Student: What surface of the target does the binder cover?

Tutor: Mostly an exposed strand with hydrophobic side chains and accessible backbone groups, plus nearby loops and helices. The target is an S-adenosyl-l-methionine hydroxide adenosyltransferase C-terminal domain-containing protein from a Chloroflexota bacterium.

Student: Here is the target sequence: MGFPLTDFGEVITSVTTLPLPQPYQAADGSVVGHIIHIDSFGNLITDIKSNDLPQARQAITIEAGEQLIFGLSRTYAEGSGLLALIGSDGYLEIALKEGNASVFLDAQVGDEVRIR

And the starting design, a 94-residue helical minibinder: SIAAELLEILKEAGGLDAEVAADRFIKLAEKIGNGTKVFESLISAIESFAESPERREIAKKLLELAKEIKKKYGGKYASENQLKRLEEVEKKLQ

Backbone model:
Amino acid sequence: MGFPLTDFGEVITSVTTLPLPQPYQAADGSVVGHIIHIDSFGNLITDIKSNDLPQARQAITIEAGEQLIFGLSRTYAEGSGLLALIGSDGYLEIALKEGNASVFLDAQVGDEVRIR
Amino acid sequence: SIAAELLEILKEAGGLDAEVAADRFIKLAEKIGNGTKVFESLISAIESFAESPERREIAKKLLELAKEIKKKYGGKYASENQLKRLEEVEKKLQ
């Protein structure tokens, strides 16, 4: 056990977040990552970086919430329906154009995202 | 898993009769209990593959699968927006 701060004039704080699982390559060659954040629009932010993806970006298949997304969009405007793109921070994001991806997929932080 | 079974159907669609592929697809949709979720994966594949010259023929085969689902089941397994997208990608593939 760590040294938790007491409530007798000490601030009890936990600024240490538990480490999230890092993306890894599974035995079948797929990359497995996780949803780390869901923004206010319901977009899913993953821990998968641009460098974790195969070079043939338009040939990849993304599995999330038991559904499949084929290829990456360059922008939200380019895609339709359920889409995936690399966000401004360099992480793979999943969105539903004119909708809420987290609701559509019944997804939550910690759920797996698999790149095949 | 359901996603893995779906991917298998989509990969094999070029070799299957459209009606057979449609029946397998709907079986998965019934397992999930949300047919528009599963149809989203299908329409995503068609749209993506239609943008690739080397995958254009596969896109046409998947389009025939989607049209068979629409023909046999109407809008039961696809939203109005998804059916509109299907019409748009059909024009692109002509």
């Amino acid at each position: 056990m760590g040294f938790p701060l007491t409530d007798f004039g000490e601030v009890i704080t936990s600024v240490t977040t538990l480490p999230l699982p890092q993306p890894y390559q599974a035995a079948d060659g797929s990359v497995v990552g996780h949803i780390i954040h869901i923004d206010s629009f319901g977009n899913l932010i993953t821990d998968i970086k641009s460098n974790d993806l195969p070079q043939a970006r338009q040939a990849i298949t993304i599995e999330a919430g038991e559904q499949l997304i084929f290829g990456l969009s360059r922008t939200y405007a380019e895609g339709s329906g359920l889409l995936a793109l690399i966000g401004s921070d360099g992480y793979l994001e999943i969105a539903l154009k004119e909708g809420n991806a987290s609701v559509f997929l019944d997804a939550q932080v910690g759920d797996e995202v698999r790149i095949r | 898993s359901i996603a893995a079974e779906l991917l298998e159907i989509l990969k094999e669609a070029g070799g299957l009769d459209a009606e057979v592929a449609a029946d397998r697809f709907i079986k998965l949709a019934e397992k999930i209990g949300n047919g528009t979720k599963v149809f989203e994966s299908l329409i995503s594949a068609i749209e993506s593959f239609a943008e690739s010259p080397e995958r254009r023929e596969i896109a046409k085969k998947l389009l025939e699968l989607a049209k068979e689902i629409k023909k046999k089941y109407g809008g039961k397994y696809a939203s109005e927006n998804q059916l509109k997208r299907l019409e748009e990608v059909e024009k692109k593939l002509q």

How do they meet?

Tutor: The binder's first and third helices lie against target Gln67, Leu68 and Phe70, and the third also reaches target Ser80, Leu82 and Phe104. All structures and effects on binding here come from computation, not experiment. Each variant mutates the incumbent, the best binder so far, and is compared with it.

Student: What do leucine 10 to isoleucine and leucine 83 to glutamine do?

Tutor: Predicted affinity rises, and this variant becomes the incumbent. In helix 1, Ile10 rests against target Phe70 as leucine did, perhaps with a better fit. Position 83, in helix 5, makes no lasting target contact either way. The contacts don't reveal which mutation matters.

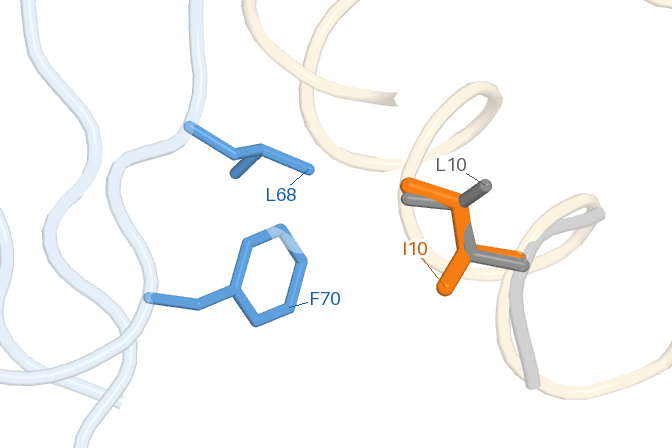
Leucine 10 to isoleucine near target Leu68 and Phe70, with the old side chain gray, the new one orange and target residues blue. Here and below, any dashes link polar atoms that lie close in one sampled model; the discussion ignores those that don't recur across predictions.

Student: And glutamate 47 to lysine?

Tutor: Computed binding is about level, so the incumbent stays. Either side chain at this helix 3 position hydrogen-bonds to target Ser80, whose hydroxyl can donate or accept, which may explain the tolerance for reversed charge. Binder Ser48 does lose its bond to the target Phe70 backbone.

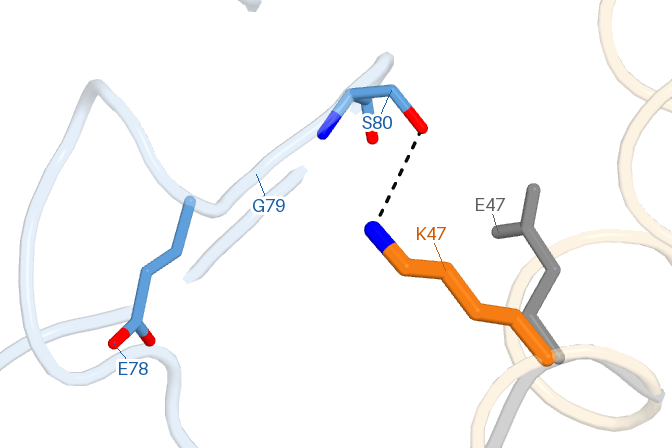
Glutamate 47 to lysine beside target Glu78, Gly79 and Ser80.

Student: What about serine 1 to alanine with arginine 55 to phenylalanine?

Tutor: That is a large predicted loss, with no reliable docked arrangement. Ser1 only grazes target Glu63, while Arg55, in helix 4, hydrogen-bonds to the target Gln58 backbone. Phenylalanine's ring cannot make that bond, a possible cause, though neither mutation is tested alone.

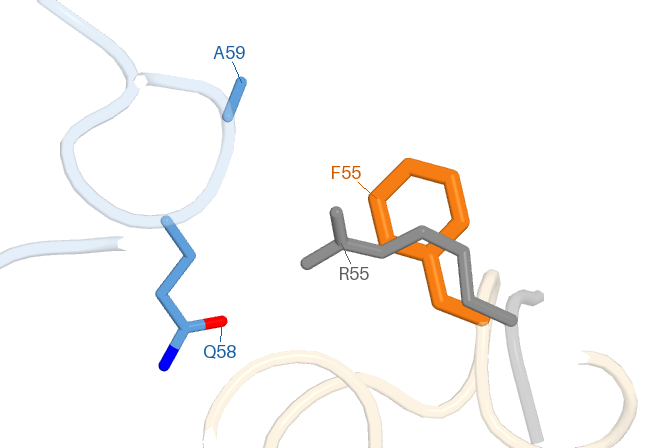
Arginine 55 to phenylalanine near target Gln58 and Ala59.

Student: Phenylalanine 49 to methionine?

Tutor: It is expected to hurt badly. Phe49, in helix 3, lies against target Phe70, whereas methionine holds no steady contact. Binder Lys37 gains a backbone hydrogen bond to target Gln67, but that apparently can't replace one aromatic ring meeting another.

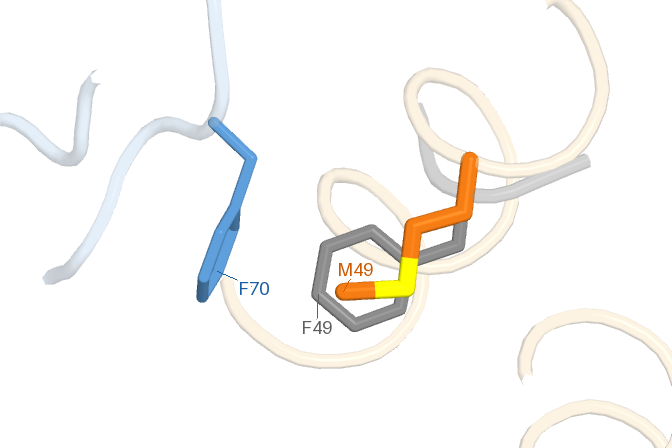
Phenylalanine 49 to methionine next to target Phe70.

Student: Suppose we combine serine 1 to lysine, alanine 45 to glutamate, glutamate 47 to serine and arginine 85 to proline.

Tutor: Predicted affinity falls steeply, and the binder's placement becomes uncertain. Glutamate puts a charge where little Ala45 meets target Phe70. Proline may disrupt helix 5, where Arg85 leans on target Ser80, and Ser47 may be too short to reach that same residue. Any of these could contribute.

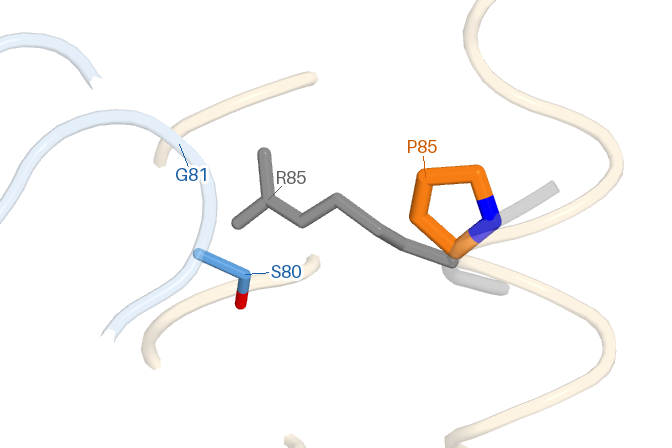
Arginine 85 to proline near target Ser80 and Gly81, with the variant laid onto the earlier design's pose.

Student: How about alanine 3 to leucine and glutamate 40 to aspartate?

Tutor: Computed binding goes far down, with no trustworthy pose. Ala3 sits against target Glu63 and Glu66, where leucine may be too bulky. Glu40, in helix 3, touches target Leu82 and Phe104 and hydrogen-bonds to the Leu82 backbone. Aspartate keeps the charge but may lack the reach.

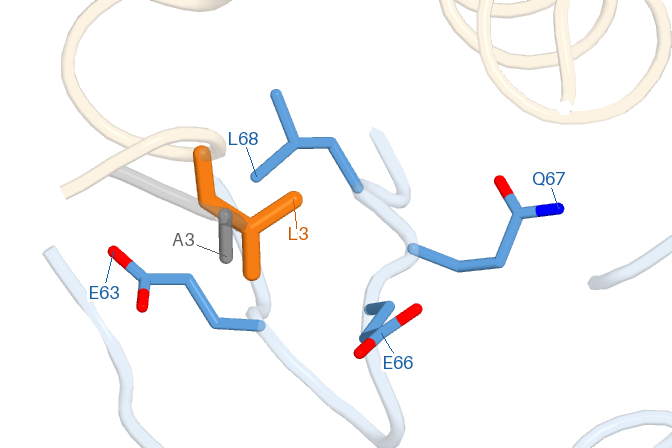
Alanine 3 to leucine near target Glu63, Glu66, Gln67 and Leu68.

Student: Serine 48 to asparagine?

Tutor: This is expected to enhance affinity, and it joins the incumbent. Like serine, Asn48 touches target Phe70 and hydrogen-bonds to its backbone. It also bonds to both the backbone and side chain of target Gln58. The longer amide, both donor and acceptor, seems suited to bridging these residues.

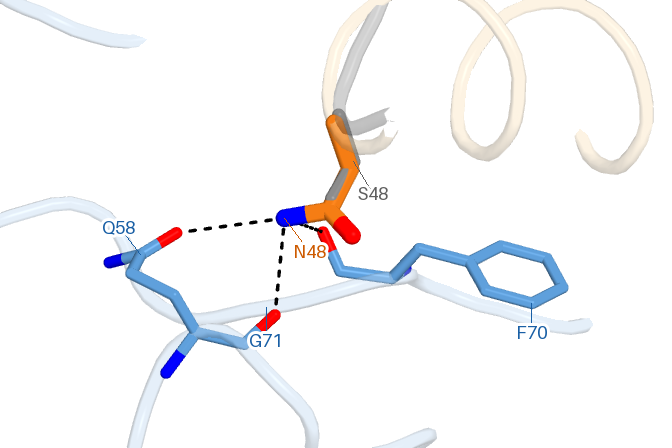
Serine 48 to asparagine among target Gln58, Phe70 and Gly71.

Student: What happens with leucine 6 to alanine?

Tutor: Predicted affinity drops sharply. Leu6 only brushes target Glu66, Gln67 and Leu68, and alanine still brushes Leu68, so direct contacts explain little. Elsewhere, binder Ala3 settles against target Leu68, while binder Lys37 leaves target Leu105 and gains hydrogen bonds. Leucine's bulk may help position helix 1.

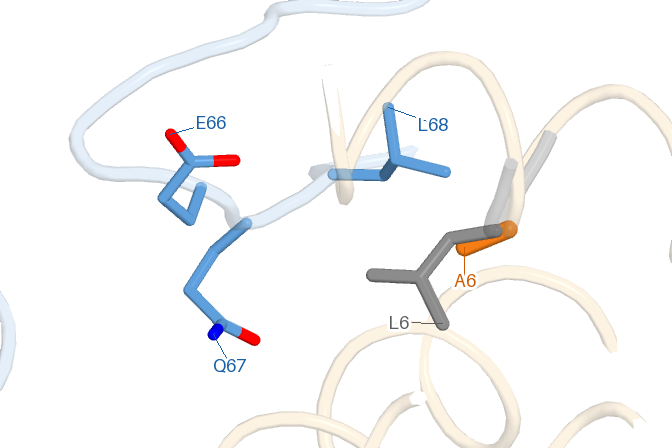
Leucine 6 to alanine near target Glu66, Gln67 and Leu68.

Student: And isoleucine 2 to valine, leucine 7 to lysine, glutamate 40 to histidine and glutamate 47 to alanine?

Tutor: Together they give a heavy predicted loss and no dependable complex. Lysine brings charge to where Leu7 meets hydrophobic target Leu68 and Phe70. Histidine may not reproduce Glu40's bond to the target Leu82 backbone, Ala47's side chain cannot bond to target Ser80, and valine shortens the residue touching target Glu66. Their effects can't be separated.

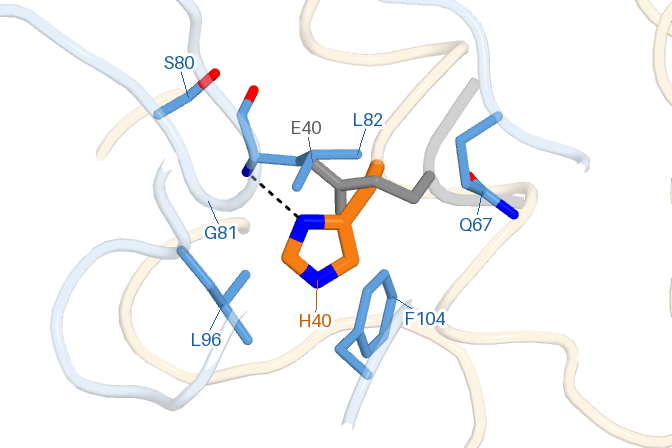
Glutamate 40 to histidine near target Gln67, Ser80, Gly81, Leu82, Leu96 and Phe104.

Student: What of leucine 6 to phenylalanine, leucine 7 to tyrosine, valine 38 to tyrosine and asparagine 48 to serine?

Tutor: The set is expected to reduce affinity greatly. Tyr7 keeps target Leu68 and reaches Thr61 and Arg116, but gives up Phe70. Ser48 loses the bonds to target Gln58, undoing an earlier predicted gain. Phe6 and Tyr38 merely skim the target, so their extra bulk seems to buy little.

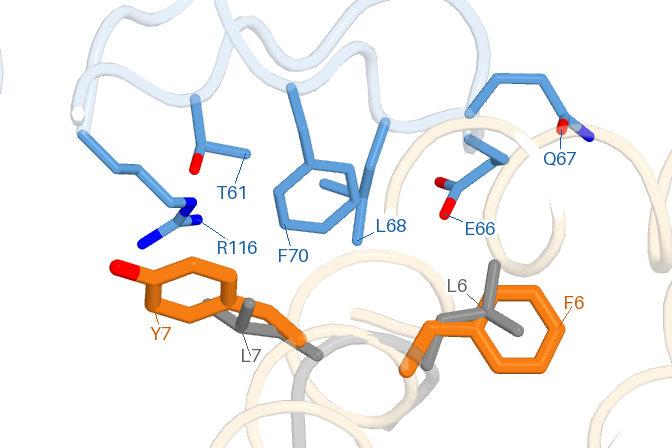
Leucine 7 to tyrosine and leucine 6 to phenylalanine near target Thr61, Glu66, Gln67, Leu68, Phe70 and Arg116.

Student: Isoleucine 43 to leucine?

Tutor: Predicted affinity hardly moves, and the incumbent stands. Neither residue at this helix 3 position steadily touches the target. Binder Leu6 sits more firmly on target Leu68, without evident benefit.

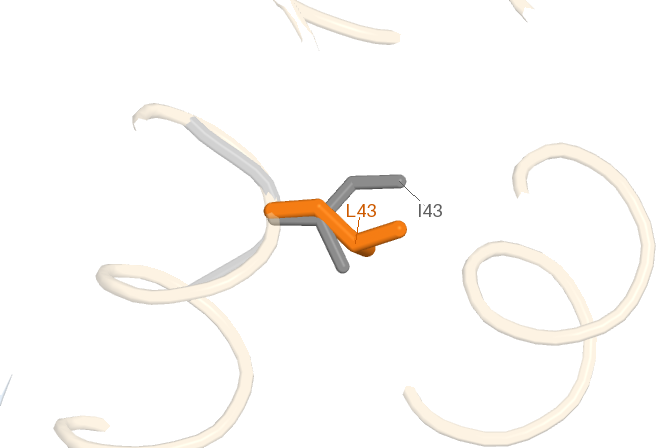
Isoleucine 43 to leucine, with no target residue close enough to draw.

Student: Glycine 15 to threonine with valine 38 to asparagine?

Tutor: Computed binding goes up, and both carry forward. In helix 3, Val38 barely reaches target Gln67, whereas Asn38 hydrogen-bonds to it, amide to amide. Loop position 15 has no steady target contact before or after. The new bond is the likelier explanation, though it isn't isolated.

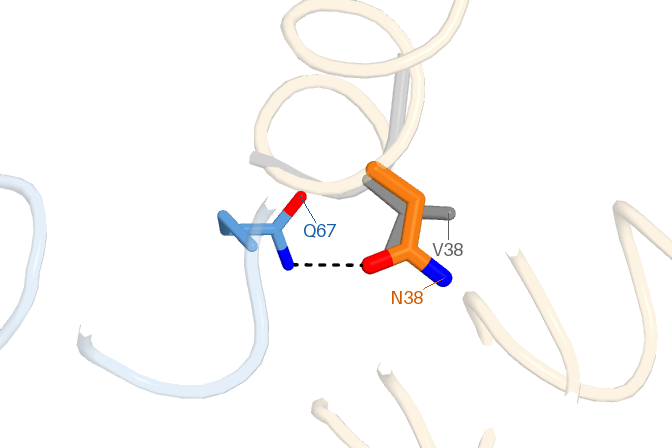
Valine 38 to asparagine beside target Gln67.

Student: Then asparagine 38 to leucine with glutamate 80 to proline?

Tutor: The pair is expected to hurt. Leucine is close to asparagine in size but has no polar tip, and the bond to target Gln67 disappears. Binder Ile2 also loses a backbone bond to target Glu66. Binder position 80 stays clear of the target, though proline could affect helix 5.

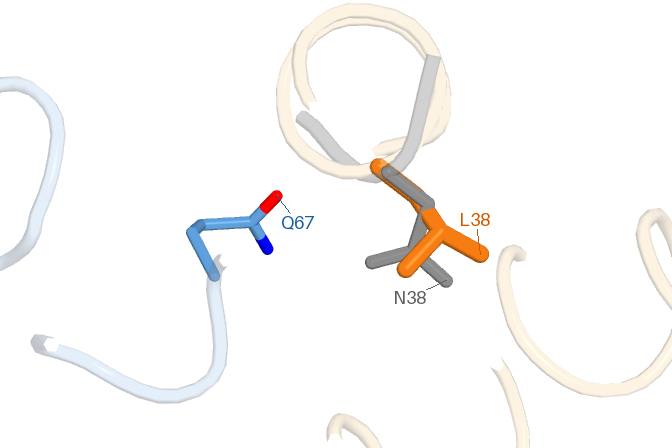
Asparagine 38 to leucine beside target Gln67.

Student: What about alanine 22 to valine, isoleucine 32 to serine, isoleucine 43 to leucine and serine 79 to threonine?

Tutor: That is a predicted gain, giving a new incumbent, though the contacts don't explain it. None of the new residues steadily touches the target. In helix 2, position 32 gives up a faint contact with target Gln67, and binder Lys37 leaves target Leu105. Leu43 was neutral alone, so the others may matter more, perhaps through the binder's fold.

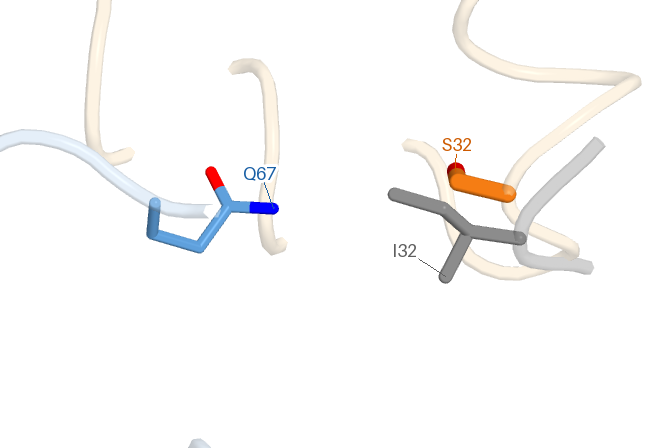
Isoleucine 32 to serine near target Gln67.

Student: Lysine 37 to glutamate, asparagine 38 to glutamine, glutamate 47 to methionine and arginine 85 to tryptophan?

Tutor: Computed binding goes down a long way. Lys37, in helix 3, lies along target Gln67 and Phe104 and bonds to the Phe104 backbone. Glu37 trades that for a backbone bond to Gln67 and sits near target Glu66, where like charges probably repel. Gln38 bonds to the Glu66 backbone instead of Gln67. Met47 loses the bond to target Ser80, while Trp85 still rests there. The cost may be shared.

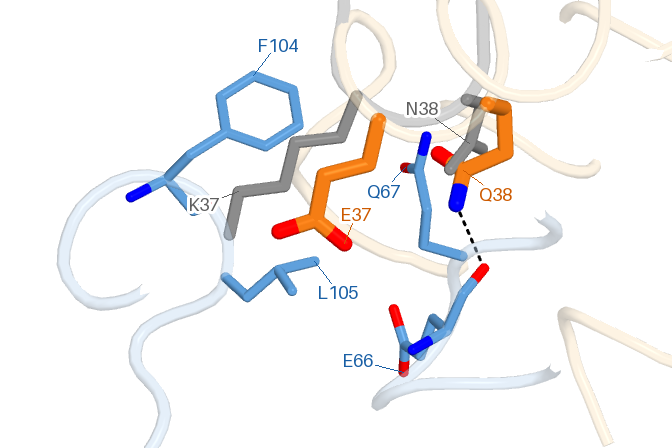
Lysine 37 to glutamate and asparagine 38 to glutamine near target Glu66, Gln67, Phe104 and Leu105.

Student: And lysine 37 to tryptophan with alanine 45 to tryptophan?

Tutor: Predicted affinity falls drastically, leaving no credible pose. Large rigid rings replace a flexible chain beside target Gln67 and Phe104 and a methyl group against target Phe70. Crowding at either site is plausible.

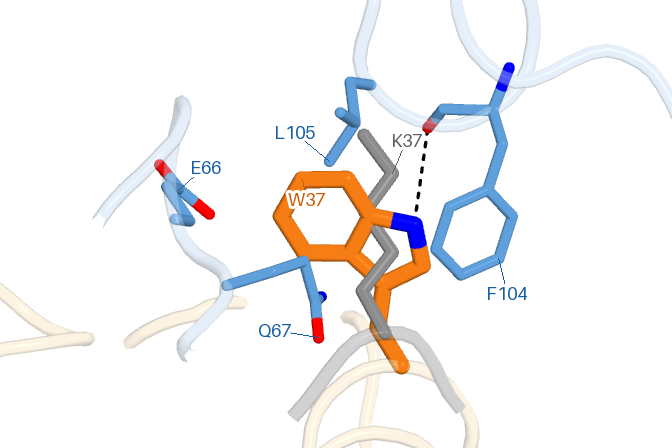
Lysine 37 to tryptophan near target Glu66, Gln67, Phe104 and Leu105.

Student: Arginine 24 to lysine with asparagine 38 to isoleucine?

Tutor: They are expected to reduce affinity substantially. Ile38 only grazes target Glu66 and Gln67, without the hydrogen bond, and binder Lys37 also comes off Gln67. Position 24, in helix 2, makes no steady target contact. As with leucine, a nonpolar residue at 38 looks unsuitable, though both cases involve another mutation.

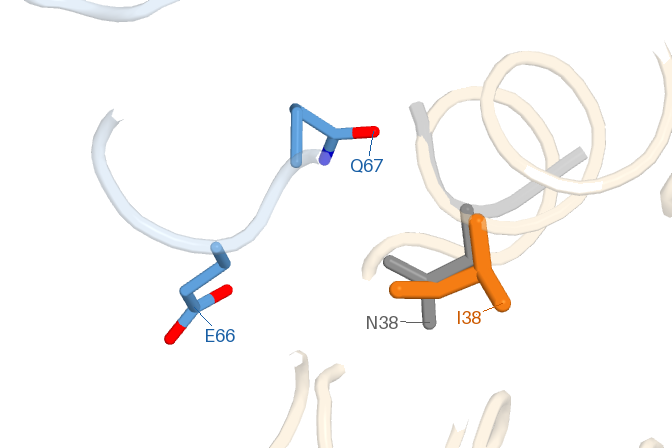
Asparagine 38 to isoleucine near target Glu66 and Gln67.

Student: What comes of leucine 7 to valine, glutamate 40 to isoleucine, arginine 55 to glutamate and arginine 85 to tryptophan?

Tutor: A large predicted loss, and the binder shifts. Val7 keeps target Phe70 but loses Leu68. Ile40 touches target Gln67 and Phe104 but loses Gly81 and the Leu82 backbone bond. Position 55 loses its light touch on target Gln58 and Ala59, and binder Glu51 ends up near like-charged target Glu78. Trp85 bonds to the target Ser80 backbone and spreads onto Gly81 and Leu96, apparently without compensating.

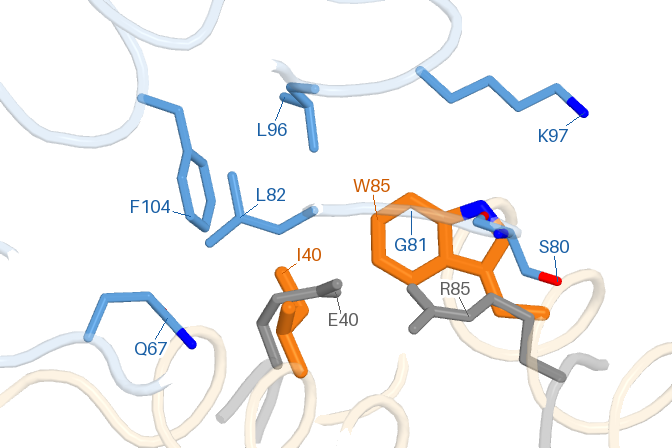
Glutamate 40 to isoleucine and arginine 85 to tryptophan near target Gln67, Ser80, Gly81, Leu82, Leu96 and Phe104.

Student: Lysine 37 to glutamine?

Tutor: Computed binding is essentially unchanged, so the incumbent remains. Gln37 still lies along target Gln67 and Phe104, without the bond to the Phe104 backbone. That suggests both this bond and the positive charge are dispensable.

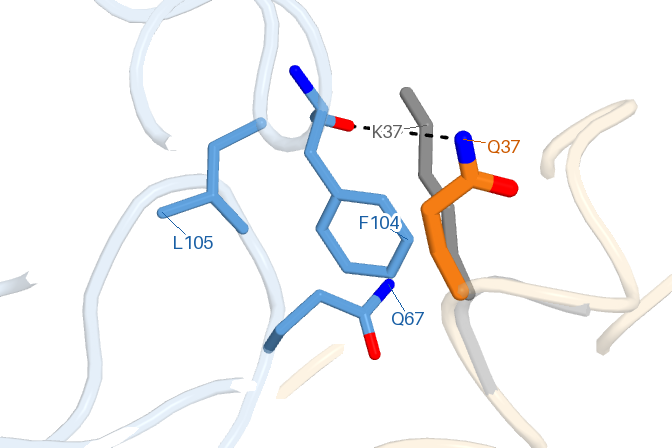
Lysine 37 to glutamine near target Gln67, Phe104 and Leu105.

Student: Which design is best overall?

Tutor: The incumbent, with a confidently modelled interface and predicted binding far above the start. It carries Ile10, Thr15, Val22, Ser32, Asn38, Leu43, Asn48, Thr79 and Gln83.

Its sequence is: SIAAELLEIIKEAGTLDAEVAVDRFIKLAEKSGNGTKNFESLLSAIENFAESPERREIAKKLLELAKEIKKKYGGKYATENQQKRLEEVEKKLQ

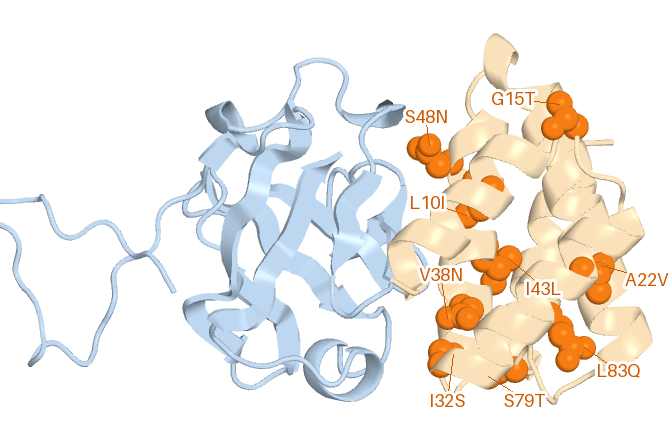
The final complex, with the target pale blue, the binder pale orange and side chains that differ from the start as orange spheres.

Student: So what does this target want from a binder?

Tutor: The predictions favor hydrophobic cover for target Leu68 and Phe70, supplied by binder Leu7, Ile10, a small Ala45 and an aromatic Phe49, with Leu6 in support. Around that, they favor polar side chains of suitable reach: Asn48 bridging target Gln58 and the Phe70 backbone, Asn38 meeting target Gln67, and Glu40 reaching the target Leu82 backbone. Binder Ser41 and Ser44 also bond to the strand's backbone, but are never varied. Binder position 47 accepts glutamate or lysine, and 37 accepts lysine or glutamine.

The predictions disfavor shrinking Leu6 or trading Phe49 for methionine. Less certainly, since these mutations come in groups, they argue against bulk or charge at 45, charge at 7, nonpolar residues at 38, replacing Glu40, and an acid at 37 near target Glu66.